The target was a HicA family toxin, part of an addiction module from Cyanobacteriota. Its binding site was a mostly helical surface, with a small contribution from the N-terminal loop, where hydrophobic side chains lay among charged and polar ones. The binder was a 123-residue nanobody, numbered here sequentially along the chain rather than by an antibody scheme. All structures and binding effects described below were computed, and none should be taken as a laboratory result.

Target sequence: MPKKVRELKSILKQAGFTHKPAKGSHSKWKHPKLSTSIIIAGKDGDDAKSYLEKEVNEALEELNKIEQEEREEQEKKQE

Starting nanobody: QVQLVESGGALVQPGGSLRLSCAASGFISGISILRWYRQAPGKEREWVAGIIIKYNFPSYEDSVKGRFTISRDDARNTVYLQMNSLKPEDTAVYYCAAQGSRSGYGGPSYEYWGQGTQVTVSS

A model of the two together, with the target as the first chain:
Amino acid sequence: MPKKVRELKSILKQAGFTHKPAKGSHSKWKHPKLSTSIIIAGKDGDDAKSYLEKEVNEALEELNKIEQEEREEQEKKQE
Amino acid sequence: QVQLVESGGALVQPGGSLRLSCAASGFISGISILRWYRQAPGKEREWVAGIIIKYNFPSYEDSVKGRFTISRDDARNTVYLQMNSLKPEDTAVYYCAAQGSRSGYGGPSYEYWGQGTQVTVSS
């Protein structure tokens, strides 16, 4: 089943994204560790379109990889 | 090191259901993403589904969306793939793979793979 737009927004907030208004009723979501942003349109109760779910997944996977690499580097310095 | 063991593959009729298991054992610190792949005879291996463990965020390849569901049992370090409404086109060896920490046995970026479990959908 497709996720709701609000579910995607909730996950992005949990992951440390911030957002600001964009054109129309859109919002632009950014994370300081990522160079790309995600544009979210639609009401919080709408089903998210497949392309948006894929974009969110790809961004979260990239962020997870970056954060994991940072933790490993930190652990090496503390040894 | 991490070991992954798939189970649950079987012969089923079209329209049937199976639940695959991917059990992780060994040093599992740093596993962050678990993915299911499948490979049919004569075809390239294809991604089927995955889950980002930290966010409990599942994703699915379009042809299985609505039919397949990932679930977890964290106490058993096991991820499941519930497969419903199975079609002959779903016939394949199914593999789980875990993406983990760069500081593990695999170096900067690594995936551990299971041995595969055969799913056959035939009348």

In the starting model, CDR2 supplied most of the hydrophobic contact. Its Ile52 rested on target Leu60 and Glu61, Tyr55 on target Ile11, Ala15 and Leu60, and Phe57 among target Lys3, Leu8, Ile11, Val56, Asn57 and Leu60. In CDR1, Ser32 hydrogen bonded to target Asn64 and Gln68, while Ile33 and Arg35 both met target Glu61. Binder Lys54, Asp62 and Lys65 formed salt bridges with target Glu67, Lys54 and Glu53, respectively. Each round was made from, and compared with, the best design so far, called the parent.

Round 1 changed proline 58 to alanine in CDR2 and proline 108 to tyrosine in CDR3, and the predicted effect was positive. Pro58 had only grazed target Lys3, whereas Ala58 made a backbone hydrogen bond to it. Pro108 had no lasting partner, and Tyr108 brushed target Glu72. Replacing a proline frees the backbone, which may have let CDR2 settle against the target's N-terminus, but neither mutation was tested alone. Both were carried forward.

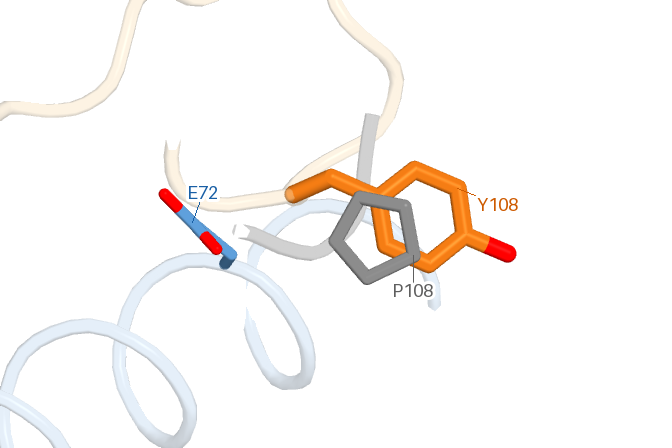
Proline 108 to tyrosine near target Glu72, with the old side chain in gray, the new one in orange and the target residue in blue. Throughout, dashed lines are the polar contacts of just the one model drawn; a bond that most other predictions lack is treated as absent in the text.

Round 2 combined lysine 54 to arginine with serine 59 to tyrosine, both in CDR2, for a predicted gain. Arg54 kept the salt bridge to target Glu67 and, like the lysine, sat near the positive charge of target Arg71. Ser59 had touched and hydrogen bonded to target Asn57. Tyr59 gave up that bond but lay across target Glu53, Lys54 and Asn57, and binder Ile52 picked up target Asn64. A larger side chain covering the carbon stems of these polar residues was a plausible benefit, although its share could not be separated from the arginine's. This design became the parent.

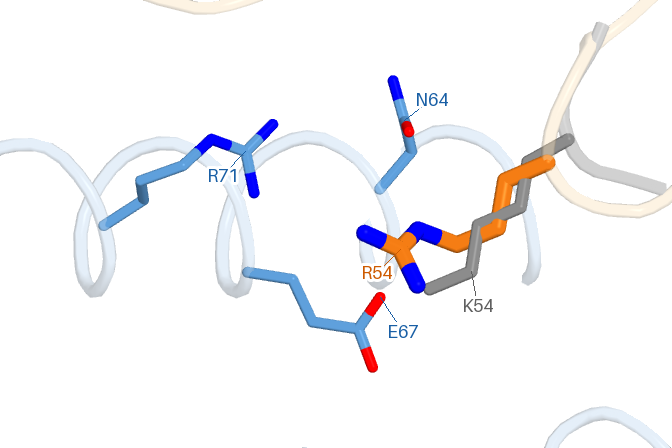
Lysine 54 to arginine, with target Asn64, Glu67 and Arg71.

Round 3, phenylalanine 57 to isoleucine in CDR2, gave a large predicted loss. The ring had reached the hydrophobic cluster of target Leu8, Ile11, Val56 and Leu60, along with Lys3 and Asn57. Ile57 met only target Gln14, the nanobody shifted, and binder Tyr59 came away from target Glu53 and Lys54. Hydrophobicity alone was apparently not enough, and a shorter, branched side chain probably could not fill the space as the ring did. Phe57 stayed.

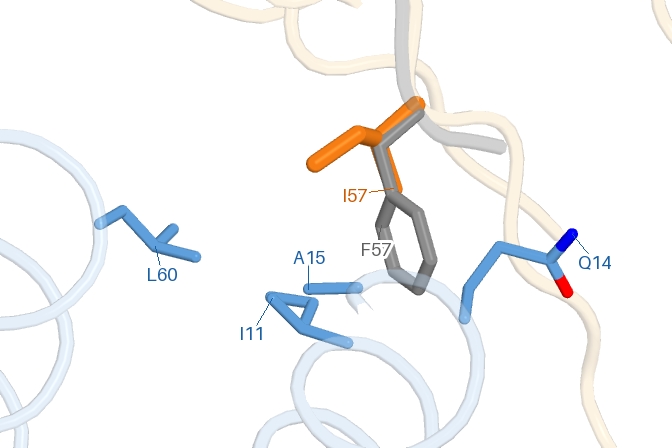
Phenylalanine 57 to isoleucine, with the old binder overlaid on the new pose beside target Ile11, Gln14, Ala15 and Leu60.

In round 4, serine 101 to proline in CDR3 left predicted affinity about the same. The serine had leaned on target Gln68 and hydrogen bonded to it. Proline contacted target Glu72 instead, and neighboring binder Arg102 gained a backbone hydrogen bond to that glutamate. One set of interactions seemed to substitute for another, and the parent was retained.

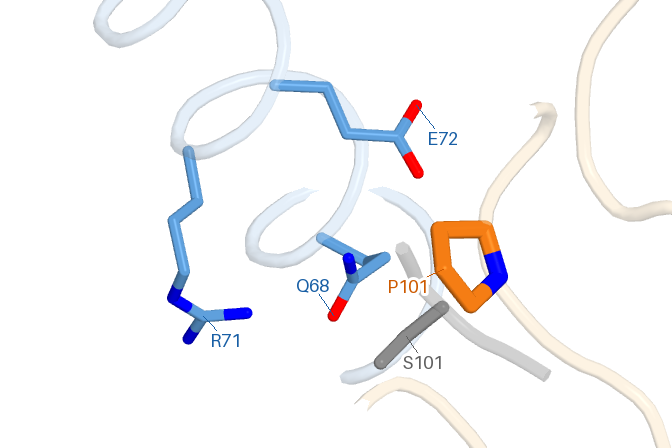
Serine 101 to proline, with target Gln68, Arg71 and Glu72.

Round 5 paired tyrosine 55 to tryptophan with serine 101 to glutamate, and the result was expected to be a much weaker binder. In this parent, Tyr55 lay against target Ala15, Leu60, Leu63 and Asn64 and hydrogen bonded to Glu67. Trp55 touched only target Glu61 and Asn64, while Glu101 lost the serine's hold on target Gln68 and found no replacement. The bulkier ring may have fitted poorly, and a negative charge may have been unwelcome beside a glutamate-rich helix. Either could have contributed, and neither was kept.

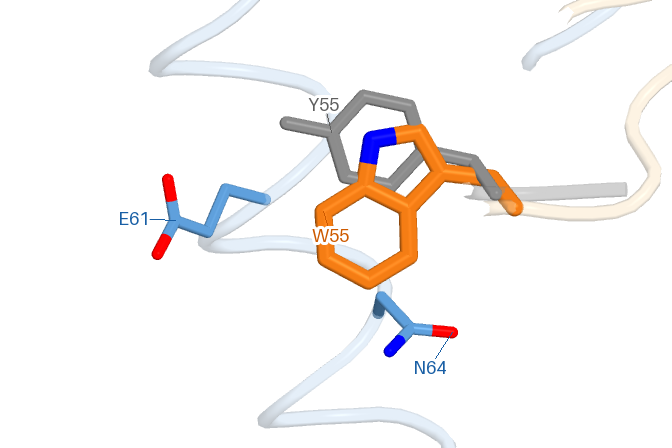
Tyrosine 55 to tryptophan, with the old binder overlaid on the new pose beside target Glu61 and Asn64.

Round 6 tried tyrosine 55 to methionine alone, and predicted affinity was lower. Methionine still reached target Leu60 and Asn64, but contact with Ala15 and Leu63 and the hydrogen bond to Glu67 were gone, and the nanobody sat differently. A flexible hydrophobic chain seemed to do only part of the job of a rigid ring with a polar tip. The mutation was dropped.

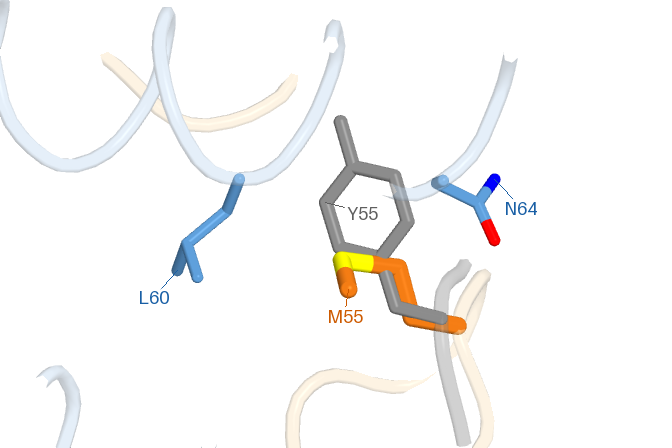
Tyrosine 55 to methionine, with the old binder superimposed on the new pose beside target Leu60 and Asn64.

With tyrosine 55 to isoleucine in round 7, the predicted effect was strongly negative. Isoleucine also kept only target Leu60 and Asn64, and the disturbance spread as the nanobody moved. Binder Ile33 left target Glu61, binder Arg54 lost its salt bridge to target Glu67, and binder Phe57 no longer reached target Leu8. This suggested that the tyrosine, which was retained, helped to position the surrounding interface.

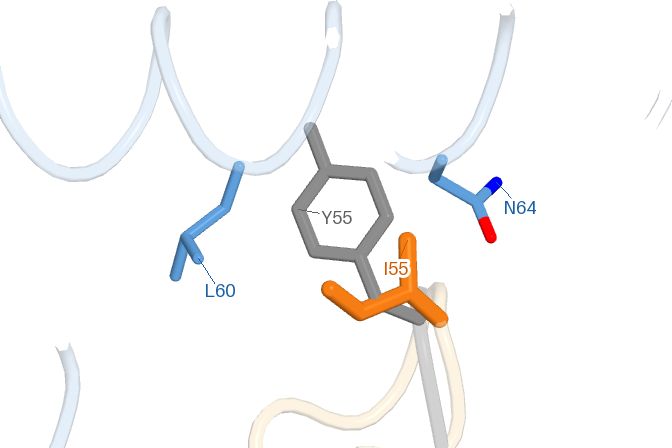
Tyrosine 55 to isoleucine, with the old binder superimposed on the new pose beside target Leu60 and Asn64.

Round 8, serine 32 to glycine in CDR1, was predicted to be neutral. In this parent the serine made only glancing contact with target Asn64, and glycine did the same. The hydroxyl appeared to contribute little, and the parent stood.

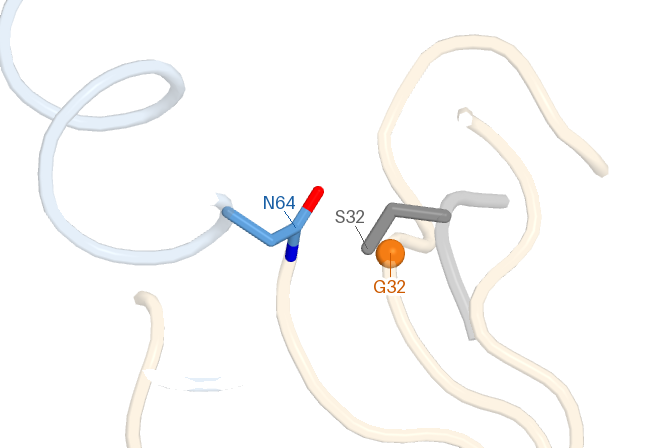
Serine 32 to glycine, with target Asn64.

Round 9 introduced alanine 58 to glutamine and serine 101 to asparagine, with no clear predicted gain or loss. Gln58 hydrogen bonded to target Lys3, as the alanine had through a backbone bond. Asn101 stayed against target Gln68 but also reached Glu72 and moved its hydrogen bond there. These looked like roughly even polar exchanges, and neither was adopted.

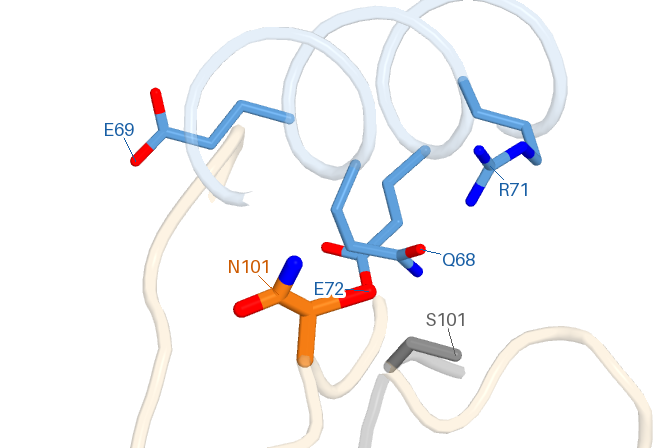
Serine 101 to asparagine, with target Gln68, Glu69, Arg71 and Glu72.

In round 10, tyrosine 108 to leucine left predicted affinity essentially unchanged. The parent's Tyr108 rested on target Lys65 and hydrogen bonded to it, whereas leucine had no consistent contact. That CDR3 interaction was probably worth less than it looked. The parent was kept.

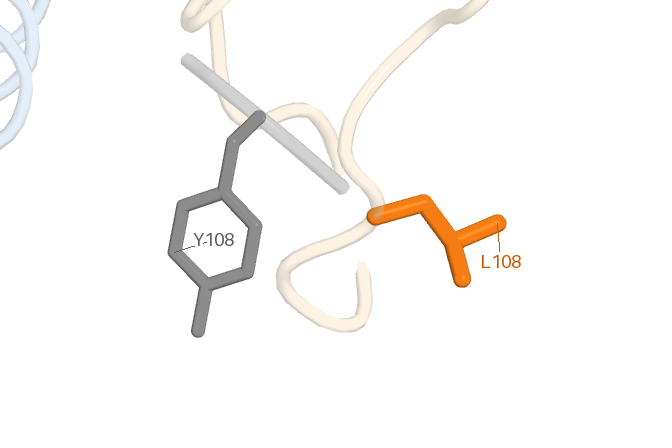
Tyrosine 108 to leucine, with the old binder overlaid on the new pose and no target residue near enough to draw.

Round 11 changed tyrosine 108 to glycine, and the predicted effect was again neutral. Contact with target Lys65 vanished along with the side chain. Together with the leucine result, this suggested that the first round's gain owed more to removing one or both prolines than to adding a ring. Tyr108 nevertheless remained in the parent.

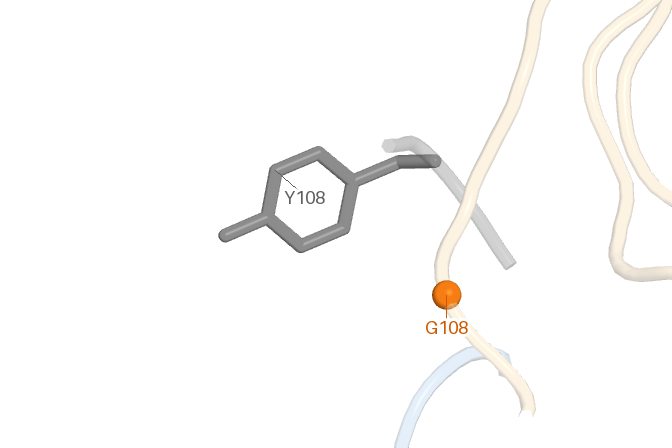
Tyrosine 108 to glycine, with the old binder overlaid on the new pose and no target residue within drawing range.

Round 12 made two CDR1 mutations, isoleucine 33 to glutamine and arginine 35 to histidine, and produced a large predicted loss. In the parent both residues engaged target Glu61, Ile33 by lying against it and Arg35 through a salt bridge. The variant could not be placed reliably on the target, so its contacts were unknown. Histidine is shorter than arginine and mostly uncharged, making a lost salt bridge a reasonable suspicion, though the more polar residue at 33 could also have mattered. Both were discarded.

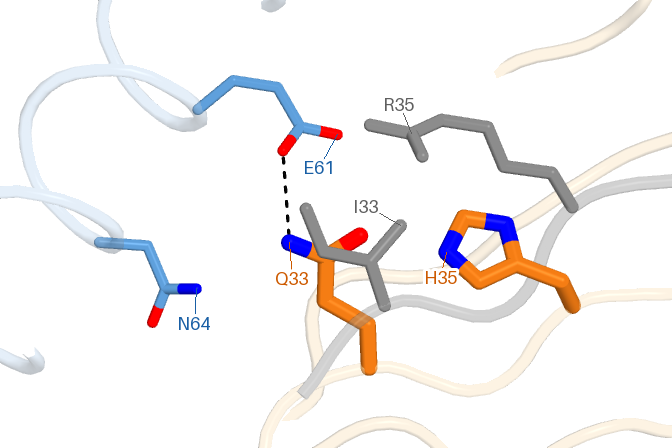
Isoleucine 33 to glutamine and arginine 35 to histidine, with target Glu61 and Asn64.

Round 13, tyrosine 59 to leucine with serine 101 to glycine, was expected to bind about as well as the parent. Leu59 covered target Glu53, Lys54 and Asn57 just as the tyrosine had. Gly101 gave up target Gln68 and only skimmed Glu72, while binder Tyr55 gained contact with target Ile11. Position 59 thus seemed able to do its job without an aromatic ring. The parent did not change.

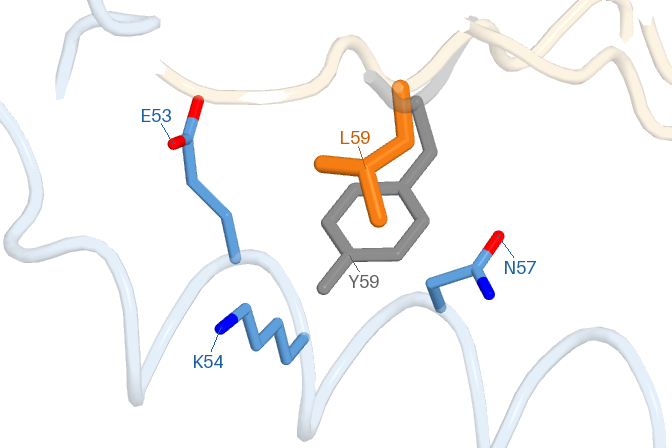
Tyrosine 59 to leucine, with target Glu53, Lys54 and Asn57.

Round 14 brought tyrosine 55 to valine and arginine 102 to threonine, and the predicted effect was negative. The nanobody docked in another arrangement, with Val55 against target Glu61 and Asn64, away from the tyrosine's hydrophobic partners and without its bond to Glu67. In CDR3, Arg102 had formed a salt bridge with target Glu75, and threonine made no stable contact. The result fitted the other replacements of Tyr55, but the missing salt bridge may have shared the blame. Neither mutation went forward.

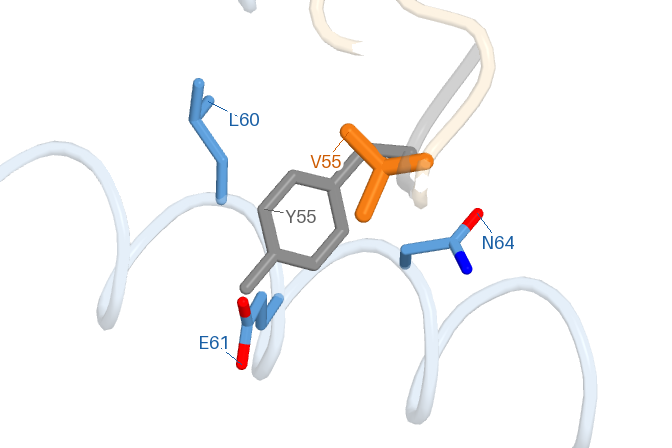
Tyrosine 55 to valine, with the old binder superimposed on the new pose beside target Leu60, Glu61 and Asn64.

After tyrosine 55 to lysine and alanine 58 to glutamate in round 15, predicted affinity was far lower. No trustworthy placement emerged to show what became of the tyrosine's contacts or of Ala58's backbone bond to target Lys3. Putting a charge where the ring had met target Ala15, Leu60 and Leu63 would probably be costly, although the glutamate's part was unresolved. The pair was rejected.

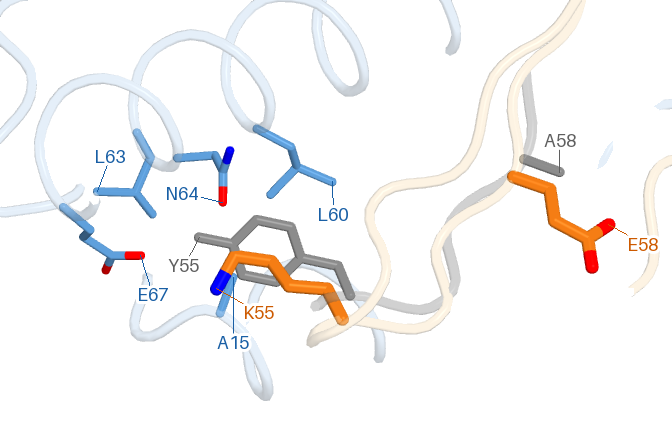
Tyrosine 55 to lysine and alanine 58 to glutamate, with target Ala15, Leu60, Leu63, Asn64 and Glu67.

Round 16 combined isoleucine 52 to tyrosine with tyrosine 108 to lysine, and the predicted loss was large. Ile52 had sat against target Leu60, Glu61 and Asn64, and Tyr108 against target Lys65, but the new complex was too uncertain to read. Since position 108 had tolerated leucine and glycine, crowding by a ring at 52 was a natural suspect. However, those variants had not tested a positive charge near target Lys65. The parent stayed.

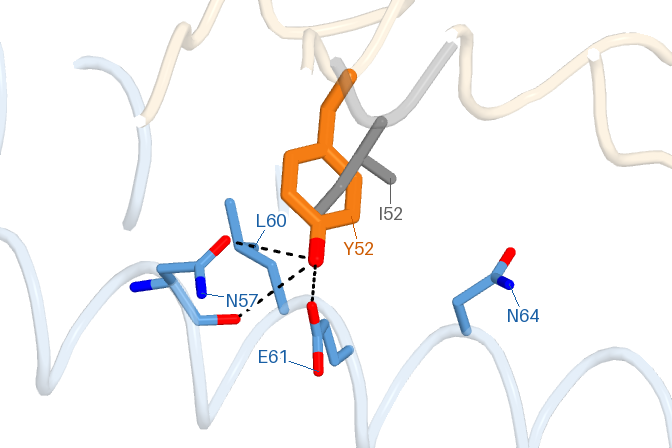
Isoleucine 52 to tyrosine, with target Asn57, Leu60, Glu61 and Asn64.

Round 17 changed isoleucine 28 to threonine in CDR1, and predicted affinity was higher. Neither residue made a persistent contact with the target, so the contacts did not explain the gain. Thr28 was carried into the new parent.

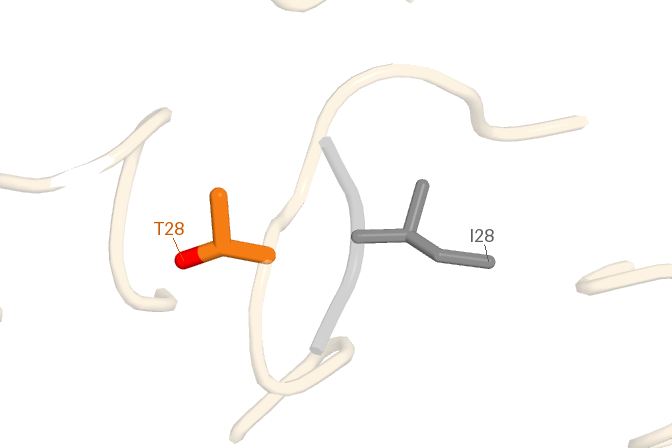
Isoleucine 28 to threonine, with the old binder overlaid on the new pose and no target residue close enough to show.

Round 18, tyrosine 55 to tryptophan with phenylalanine 57 to leucine, was expected to give a far weaker binder. This time tryptophan kept target Ala15, Leu60, Leu63 and Asn64 and added Gln14, though it lacked the hydrogen bond to Glu67. Leu57 held only target Lys3 and Leu60, losing Leu8, Ile11, Val56 and Asn57. Binder Tyr59 moved off target Glu53 and Lys54 to touch and hydrogen bond with Glu61. The thinner contact at 57 echoed round 3, but either mutation could have driven the loss, and both were dropped.

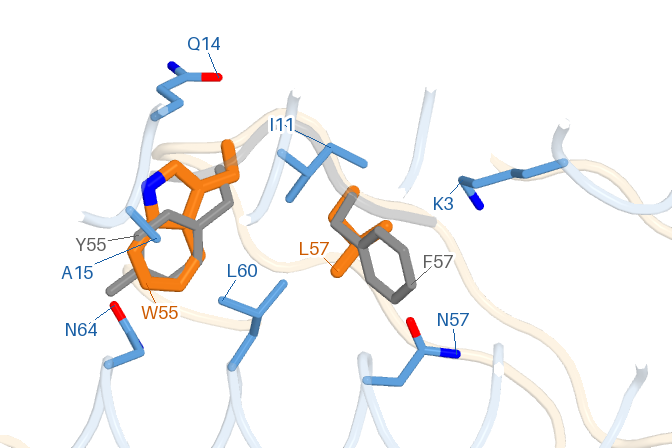
Tyrosine 55 to tryptophan and phenylalanine 57 to leucine, with the old binder overlaid on the new pose beside target Lys3, Ile11, Gln14, Ala15, Asn57, Leu60 and Asn64.

Round 19 tested arginine 35 to glycine with tyrosine 59 to tryptophan, and the predicted effect was strongly negative. The variant had no dependable position on the target. Glycine could not have preserved the salt bridge to target Glu61, and tryptophan may have been too bulky for the tyrosine's place over target Glu53, Lys54 and Asn57. The two effects were not separated, and the parent was retained.

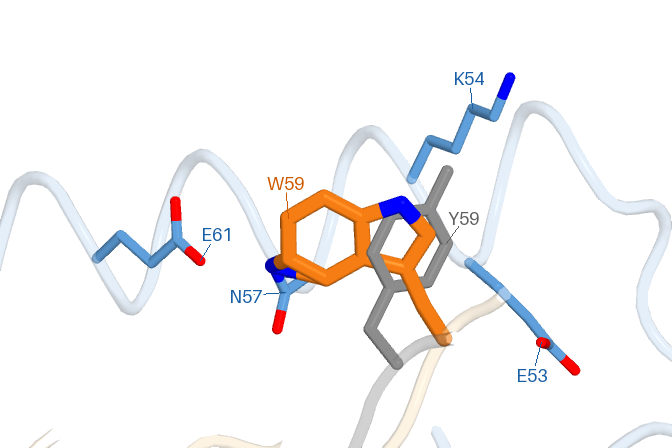
Tyrosine 59 to tryptophan, with target Glu53, Lys54, Asn57 and Glu61.

The best design overall came from round 17. It carried isoleucine 28 to threonine, lysine 54 to arginine, proline 58 to alanine, serine 59 to tyrosine and proline 108 to tyrosine. Its interface was modelled with confidence, and its predicted affinity was far higher than that of the starting nanobody.

Final nanobody: QVQLVESGGALVQPGGSLRLSCAASGFTSGISILRWYRQAPGKEREWVAGIIIRYNFAYYEDSVKGRFTISRDDARNTVYLQMNSLKPEDTAVYYCAAQGSRSGYGGYSYEYWGQGTQVTVSS

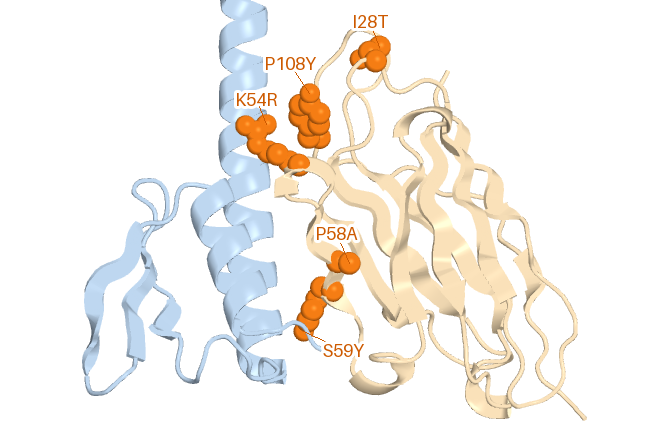
The whole final complex, with the target in pale blue, the binder in pale orange and the side chains that differ from the start as orange spheres.

Against this target, the predictions favored an interface carried by CDR2. Its core was binder Phe57 in the cluster of target Leu8, Ile11, Val56 and Leu60, and binder Tyr55 against target Ala15, Leu60 and Leu63 with a hydrogen bond to Glu67. Around these, the favored designs had isoleucine at 52, a positive side chain at 54 facing target Glu67, a non-proline residue at 58 bonding to target Lys3, and tyrosine or leucine at 59 over target Glu53, Lys54 and Asn57. They also kept binder Ile33 and Arg35 on target Glu61. The evidence for these surrounding positions came from paired mutations and was less direct. Binder positions 32, 101 and 108 accepted the uncharged replacements tried, and threonine was preferred at 28 for no visible reason.

Above all, the predictions argued against replacing either core aromatic residue, even with another hydrophobic side chain. They also suggested caution about enlarging position 52 or removing the arginine at 35, since every variant that did so suffered a large predicted loss.